Mutational analysis of a minibinder against a TROVE domain-containing protein

The target is a TROVE domain-containing protein from Chitinophagaceae, with the sequence: MSLSGNKKKVDVIDKVLEACYQYNKDALFVMSLMHQYEERGSLSKKQLEGLVAKARKVPDMPVGWLAAVEAIILKMPTRDKTPIDLNKQTVTDPYEKWANQCKAILQRYPGHKRVVYFDDLLQQHKPFSSIEQQELEKFYKLLIEQKK

The starting design is a 63-residue minibinder: SPLSRAEYRRAFDALIRYYASRPPTPENRQNLDLARRARAGVDKGLARYVRYVYEYLMRALAR

Folding the sequences together gives this model.
Amino acid sequence: MSLSGNKKKVDVIDKVLEACYQYNKDALFVMSLMHQYEERGSLSKKQLEGLVAKARKVPDMPVGWLAAVEAIILKMPTRDKTPIDLNKQTVTDPYEKWANQCKAILQRYPGHKRVVYFDDLLQQHKPFSSIEQQELEKFYKLLIEQKK
Amino acid sequence: SPLSRAEYRRAFDALIRYYASRPPTPENRQNLDLARRARAGVDKGLARYVRYVYEYLMRALAR
């Protein structure tokens, strides 16, 4: 949050997240959105829609904040214009997605210890934590997608 | 006054040990996962998320 004595930048998504949290501090969905937003600086279109649905139930939610988030949602690109790219991306079972990501990384970087650990978890059918999922996505983005 | 990063690390390490020792009910598994996520969040500097998970887990223990 900016403390400047001149023009302030207002992060309306952050404001709505905070107000939802203060209204119901046990809302795990809201806490998960706060986690992602603090770490990545963004939420998906579906996540923002879910946030707005929660926010409409908060009695003192400023209507201007809701309208601003709804405007952001409307401006977001839709993946529905382009059908899911089946020849490039894993779109089904999340374990299949993670397995393909690990495989792609290890094919180029077979000595990557952290991704080898993730692959071992997959071979043992052990669950990934959200943190482990986020780490794998970051490695894939950096090591595979950034090369495009 | 929020806890220091070192105090959060110790607290979440203890919470992880506690919930890992509990029967694996859905609630206990959820709280273990939250503690692990928040523990990693301390090292990533996610101060707000860390504080909110800490407060959530403290309320859960008090119940």

The target site is largely helical. Its acidic residues Asp14, Glu18, Glu38 and Glu39 lie alongside Tyr21, Leu28, Met31, Met34 and His35, while Lys25 and Asp26 occupy a loop. The binder meets this surface mainly through helix 3, with contributions from helix 2 and the loops. All structures and outcomes are computed, and none has been checked by experiment. Each variant is built on the best design so far and compared with it, and its mutations are kept only if it improves on that design.

1. After Gly45→Ser + Arg48→Glu + Arg59→Phe, the binder shows a large predicted loss in affinity. The variant cannot be placed reliably, so only the old contacts offer an explanation. Loop residue Gly45 merely grazes the target, but in helix 3 Arg48 forms salt bridges with the target's Asp14 and Glu18, and Arg59 with its Asp26. Removing both positive charges, and bringing a negative one toward the acidic patch, is a plausible cause.

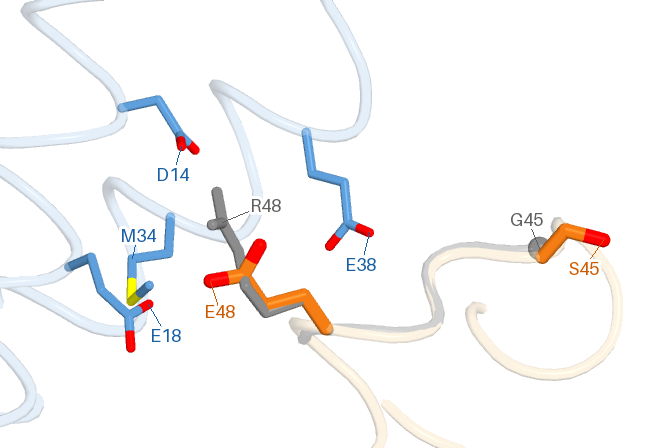
Arg48→Glu and Gly45→Ser, laid onto the earlier pose near target Asp14, Glu18, Met34 and Glu38, with old side chains gray, new ones orange and target residues blue. Throughout, dashed lines are the polar contacts of just the one model drawn; the text follows the consensus of the predictions, so the two can differ.

2. The modelled grip of the Lys44→His + Val53→Trp + Tyr56→Val variant loosens sharply, and its pose is uncertain. In the parent, Lys44 of helix 2 pairs with the target's Glu39, Val53 rests on its Met31, and Tyr56 covers its Asp26, Leu28 and Met31. Histidine is mostly uncharged, tryptophan may crowd the interface, and valine has little of a ring's reach, so any of them could contribute.

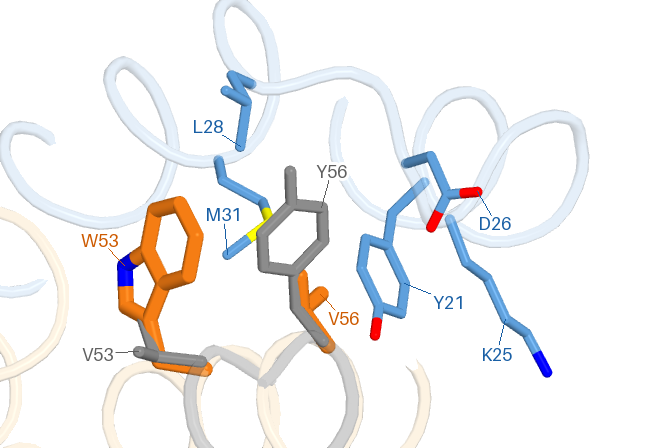
Tyr56→Val and Val53→Trp, laid onto the earlier pose near target Asp26, Leu28 and Met31.

3. Carrying Leu46→Asn + Tyr52→Ile + Tyr56→Arg, the binder forms a weaker predicted interaction, and its pose shifts. In the loop, Asn46 keeps the leucine's contact with target Glu38 but loses Glu39. Ile52 gives up a hydrogen bond to target Glu18 and adds packing on Met31. Arg56 gains a salt bridge and a hydrogen bond with target Asp26. These new polar contacts do not rescue the combination, and no single mutation can be blamed.

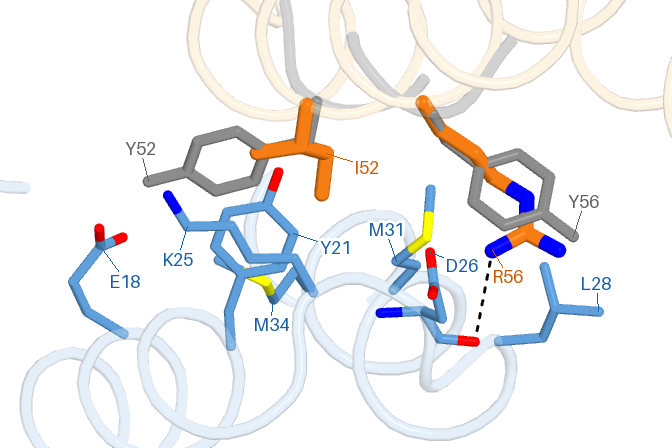
Tyr56→Arg and Tyr52→Ile beside target Glu18, Tyr21, Asp26, Leu28, Met31 and Met34.

4. For the Lys44→Arg variant, the computed strength of binding shrinks. Arginine preserves the charge that pairs with target Glu39, yet no dependable pose emerges. Charge alone therefore seems insufficient here, perhaps because the longer, flatter side chain fits less well than lysine.

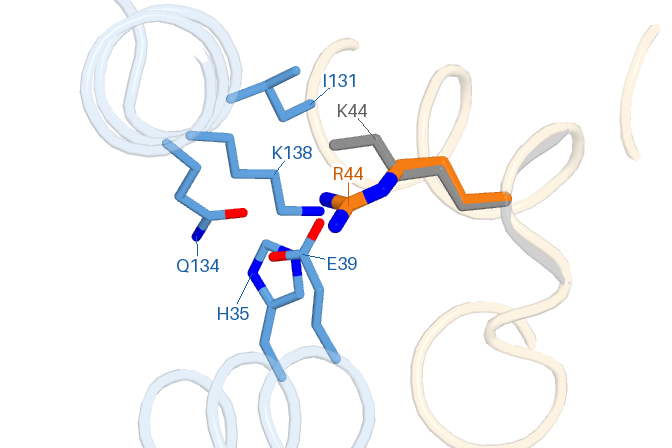
Lys44→Arg, laid onto the earlier pose near target His35, Glu39, Gln134 and Lys138.

5. With Arg37→Glu + Ala47→Phe + Tyr56→Phe installed, the design is predicted to be a superior binder, and it becomes the best design so far. In helix 2, Glu37 packs against target His35, which the arginine only brushed. Phe47 retains the backbone hydrogen bond to target Glu38, and Phe56 covers the same residues as the tyrosine. The pose shifts, and the binder's Tyr52 now reaches target Met31. Closer seating may explain the gain, which belongs to the mutations as a group.

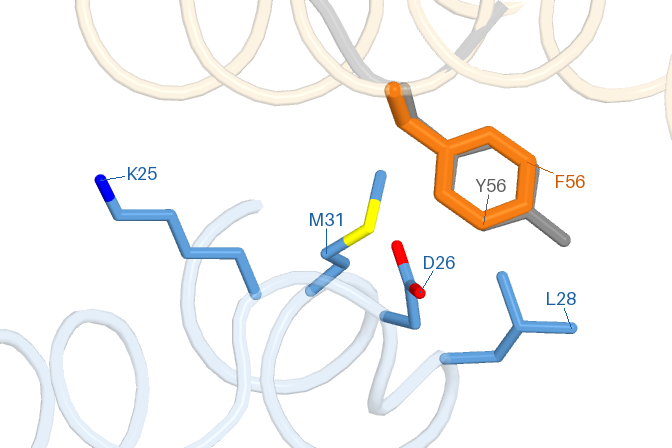
Tyr56→Phe beside target Lys25, Asp26, Leu28 and Met31.

6. The prediction for Tyr52→Ile is a large gain in affinity, and the mutation is carried forward. Isoleucine keeps the packing on target Tyr21, Met31 and Met34 but drops the hydrogen bond to Glu18, while the binder's Tyr49 and Val53 lose touch with Met31. Since this mutation stands alone, the inference is that a compact hydrophobic side chain suits the methionine-rich patch better than a large ring with a hydroxyl. The loss in variant 3 thus probably came from its other mutations or its different background.

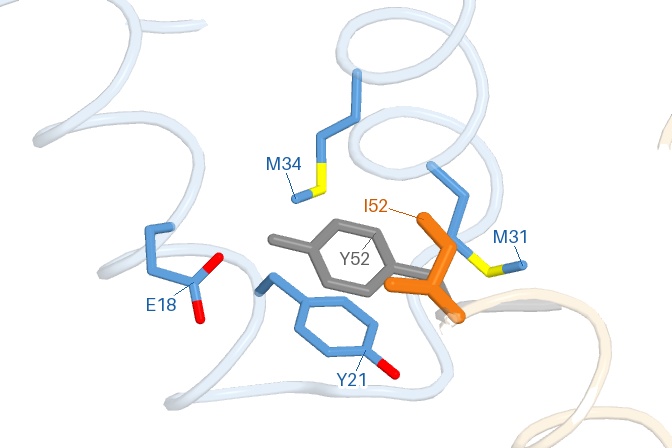
Tyr52→Ile beside target Glu18, Tyr21, Met31 and Met34.

7. After Leu34→Val + Glu37→Tyr + Lys44→Val, predicted affinity falls far below that of the best design so far, and the binding mode is unresolved. All three positions lie in helix 2, where Leu34 skims target Leu28, Glu37 packs on His35 and Lys44 pairs with Glu39. Valine cannot form that salt bridge, and its branching tends to destabilize helices, so both the interface and the fold may suffer.

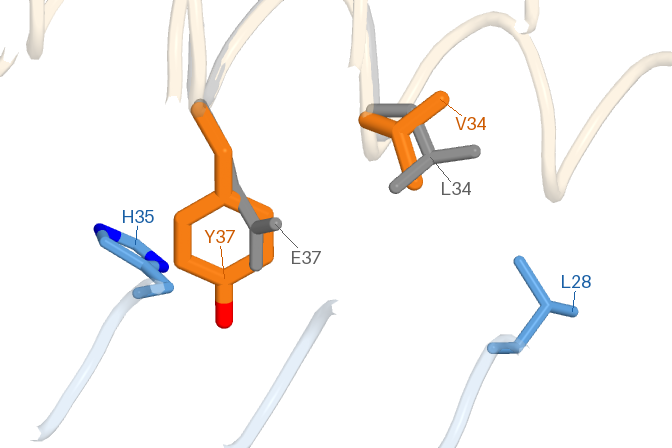
Glu37→Tyr and Leu34→Val, laid onto the earlier pose near target Leu28 and His35.

8. The grip of the Leu34→Asn variant is predicted to loosen. Either side chain makes only marginal contact with target Leu28, so the contacts do not explain the result. Leucine may instead support helix 2, a role for which the polar asparagine is poorly suited.

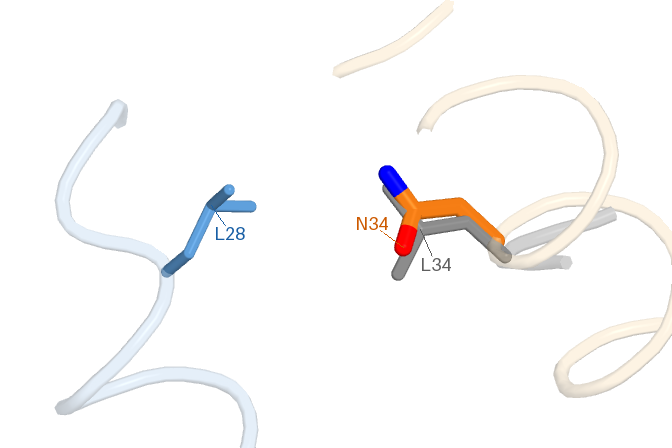
Leu34→Asn beside target Leu28.

9. Carrying Arg48→Gly + Glu55→Ile + Phe56→His, the binder forms a much weaker modelled interaction. Gly48 keeps the backbone hydrogen bond to target Glu38 but forfeits the salt bridges to Asp14 and Glu18. Position 55 remains at the fringe of target Tyr21, and His56 hydrogen-bonds to Asp26 while losing Leu28. Elsewhere, the binder's Glu37 leaves His35 and its Arg59 releases the Lys25 backbone. Lost charge pairing and reduced hydrophobic cover probably both contribute.

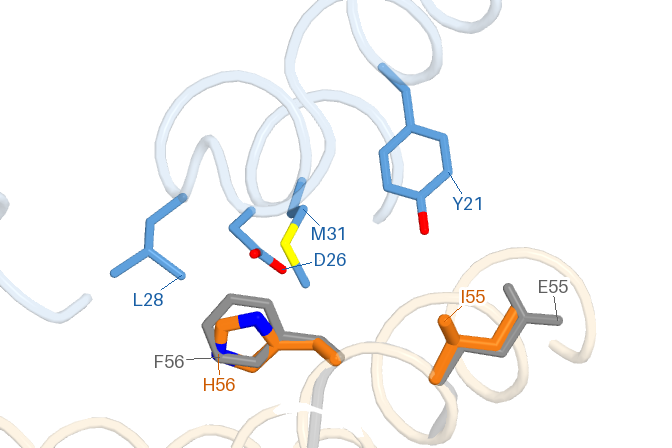
Phe56→His and Glu55→Ile near target Tyr21, Asp26, Leu28 and Met31, with the old binder laid onto the new pose.

10. For the Phe47→Ser + Ile52→Tyr + Phe56→Tyr variant, the predicted strength of binding shrinks greatly. Positions 47 and 56 keep their contacts, and Tyr52 regains its hydrogen bond to target Glu18. The binder also adds a salt bridge from Arg51 to Glu18, a hydrogen bond from Glu55 to Tyr21, and packing of Val53 on Met31. More contacts evidently need not mean a better fit. Given variant 6, the return of Tyr52 is the likeliest cause.

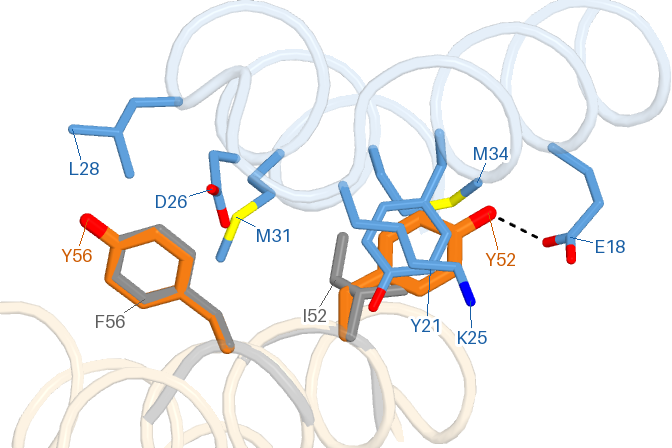
Ile52→Tyr and Phe56→Tyr near target Glu18, Tyr21, Leu28, Met31 and Met34, with the old binder laid onto the new pose.

11. With Gly45→Glu + Leu46→Met + Phe56→Ala installed, the design is expected to be a far inferior binder. Glu45 hardly meets target Glu38, though it brings a like charge close, and Met46 extends the loop's packing to His35. Ala56 abandons target Asp26 and Leu28 and scarcely reaches Met31. Uncovering the surface beneath the ring is probably costly, and new packing of the binder's Arg59 on Lys25 does not make up the difference.

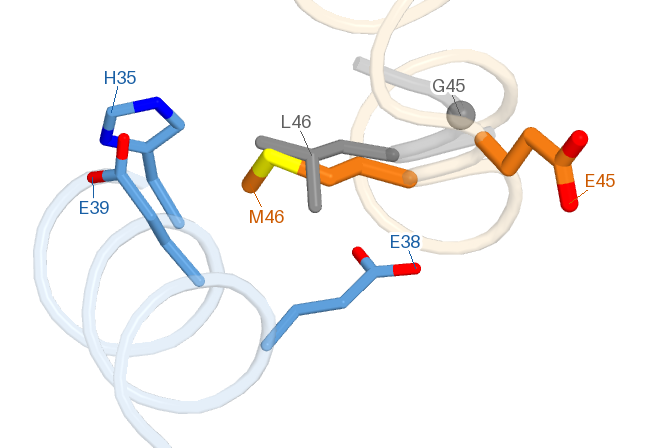
Leu46→Met and Gly45→Glu beside target His35, Glu38 and Glu39.

12. The prediction for Leu46→Met + Phe47→Met + Phe56→Tyr is a loss in affinity. Met46 again adds target His35 to its contacts with Glu38 and Glu39, Met47 keeps the backbone hydrogen bond to Glu38, and Tyr56 packs as phenylalanine does. Nothing in these contacts accounts for the loss, although the flexible methionines may hold the start of helix 3 less firmly.

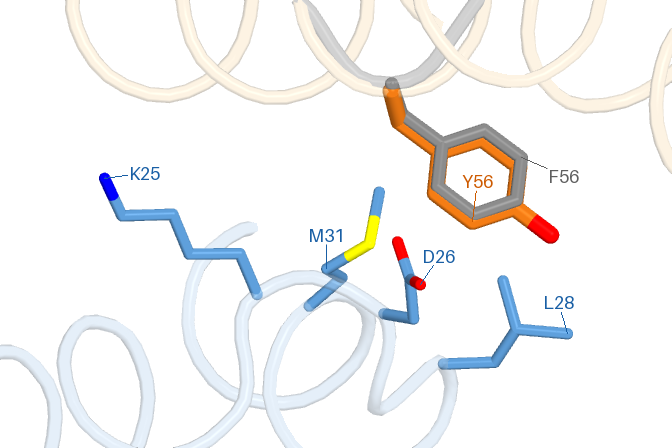
Phe56→Tyr beside target Lys25, Asp26, Leu28 and Met31.

13. After Glu37→Lys + Arg48→Asn + Arg59→Ala, the binder shows a steep drop in computed affinity. Lys37 still packs on target His35, but Asn48 touches only Glu38, and Ala59 has no lasting contact. The binder's Leu34 and Tyr49 gain hydrophobic packing, while Phe56 slips off Leu28. As in variant 1, the salt bridges to target Asp14, Glu18 and Asp26 are removed together, which is the probable cause.

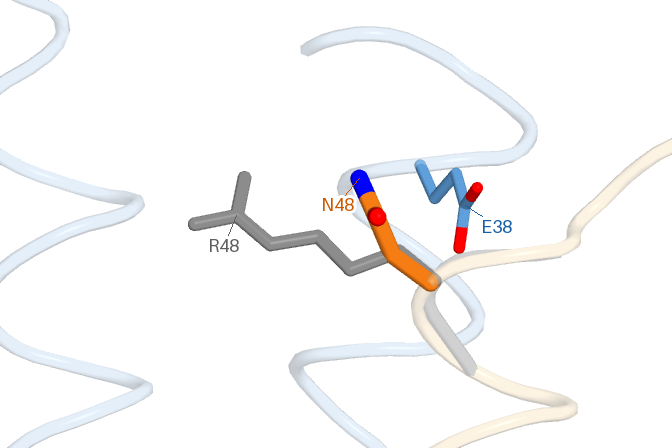
Arg48→Asn beside target Glu38, with the old binder laid onto the new pose.

14. The modelled grip of the Ala14→Glu + Tyr49→Phe + Phe56→Tyr variant tightens, making it the new best design so far. The binder's position 14, in helix 1, has no stable contact before or after. Phe49 preserves the packing on target His35 and the backbone hydrogen bond to Glu38, Tyr56 preserves the ring's contacts, and Glu37 loses its packing on His35. The contacts leave the gain unexplained, but it shows that tyrosine is acceptable at position 56.

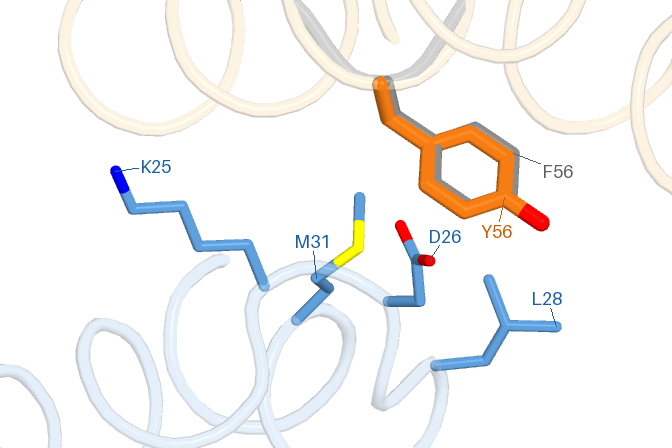
Phe56→Tyr with target Lys25, Asp26, Leu28 and Met31 around it.

15. Carrying Leu46→His, the binder forms a far weaker predicted interaction. Histidine packs on target Glu38 and Glu39 just as leucine does, so the contacts give no reason. This loop position may need leucine's particular shape and nonpolar surface, which would also fit the losses in variants containing asparagine or methionine there.

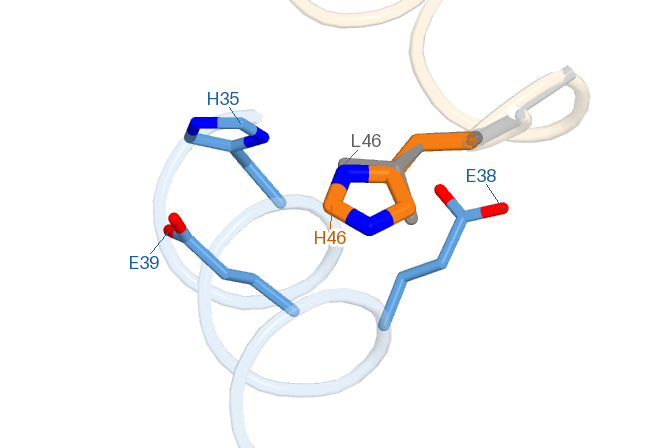
Leu46→His near target His35, Glu38 and Glu39, with the old binder laid onto the new pose.

16. For the Arg48→Met + Phe49→Thr + Tyr56→Phe variant, the expected strength of binding shrinks markedly. Met48 packs on target Met34 but cannot pair with Asp14 or Glu18. Thr49 adds a hydrogen bond to target Glu38, Phe56 keeps the ring's contacts, and the binder's Glu37 returns to His35. Because Phe56 served well in earlier designs, the lost arginine or the lost ring at position 49 is more likely responsible.

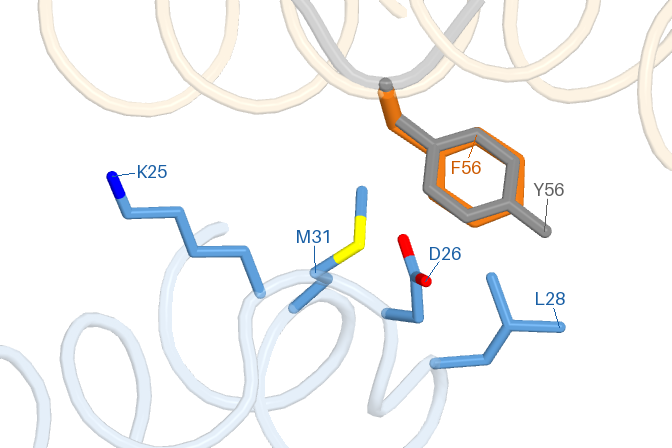
Tyr56→Phe beside target Lys25, Asp26, Leu28 and Met31.

17. With Glu37→Gln + Glu55→Phe + Arg59→Phe installed, the design is predicted to be a much poorer binder. Gln37 gains packing and a hydrogen bond with target His35, and Phe55 stays on the margin of Tyr21. Phe59 loses both the salt bridge to target Asp26 and the hydrogen bond to the Lys25 backbone. With Arg48 intact, this suggests that Arg59 matters in its own right.

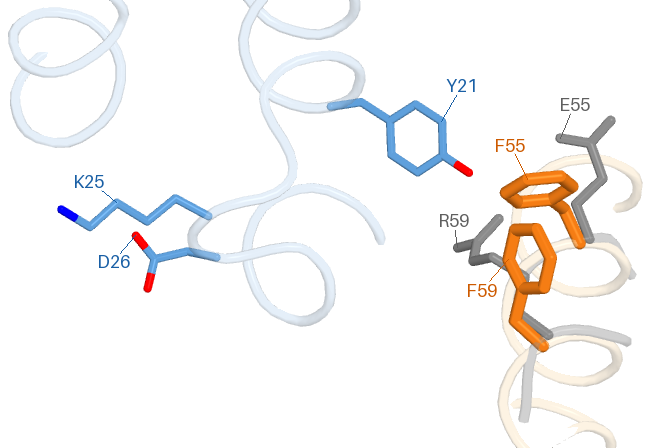
Arg59→Phe and Glu55→Phe near target Tyr21, Lys25 and Asp26.

The best design overall is variant 14, which carries Ala14→Glu + Arg37→Glu + Ala47→Phe + Tyr49→Phe + Tyr52→Ile, with position 56 back at tyrosine. It is predicted, with a confidently modelled interface, to bind far better than the starting design. Its sequence is: SPLSRAEYRRAFDELIRYYASRPPTPENRQNLDLAREARAGVDKGLFRFVRIVYEYLMRALAR

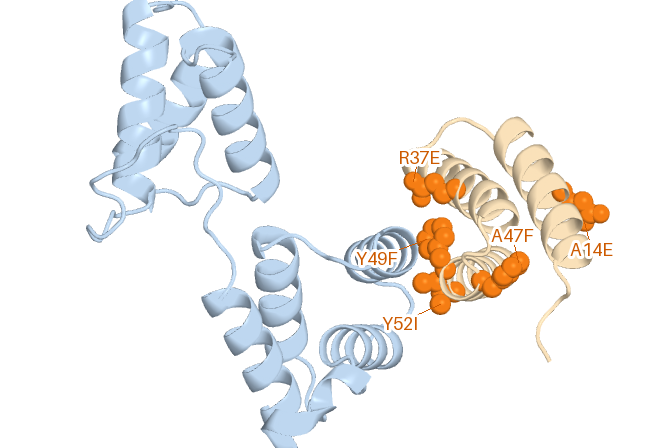
The final complex, with the target pale blue, the binder pale orange and the side chains that differ from the start as orange spheres.

The predictions favor a hydrophobic center on helix 3, flanked by positive charges. In the center, the binder's position 52 does best with isoleucine against target Tyr21, Met31 and Met34, and position 56 with phenylalanine or tyrosine over Asp26, Leu28 and Met31. On one flank, Arg48 pairs with target Asp14 and Glu18, and Lys44 with Glu39. On the other, Arg59 and the untested Arg63 pair with Asp26. The backbone of binder residues 47 to 49 hydrogen-bonds to target Glu38, with Leu46 packed alongside and an aromatic ring at position 49 against His35.

The predictions disfavor removing Arg48 or Arg59 and placing a small or more polar residue at position 56, although that evidence comes from combined mutations. Single mutations argue against arginine at 44, histidine at 46, asparagine at 34 and tyrosine at 52. Extra hydrogen bonds are not favored when they come at the expense of the hydrophobic fit or the flanking salt bridges.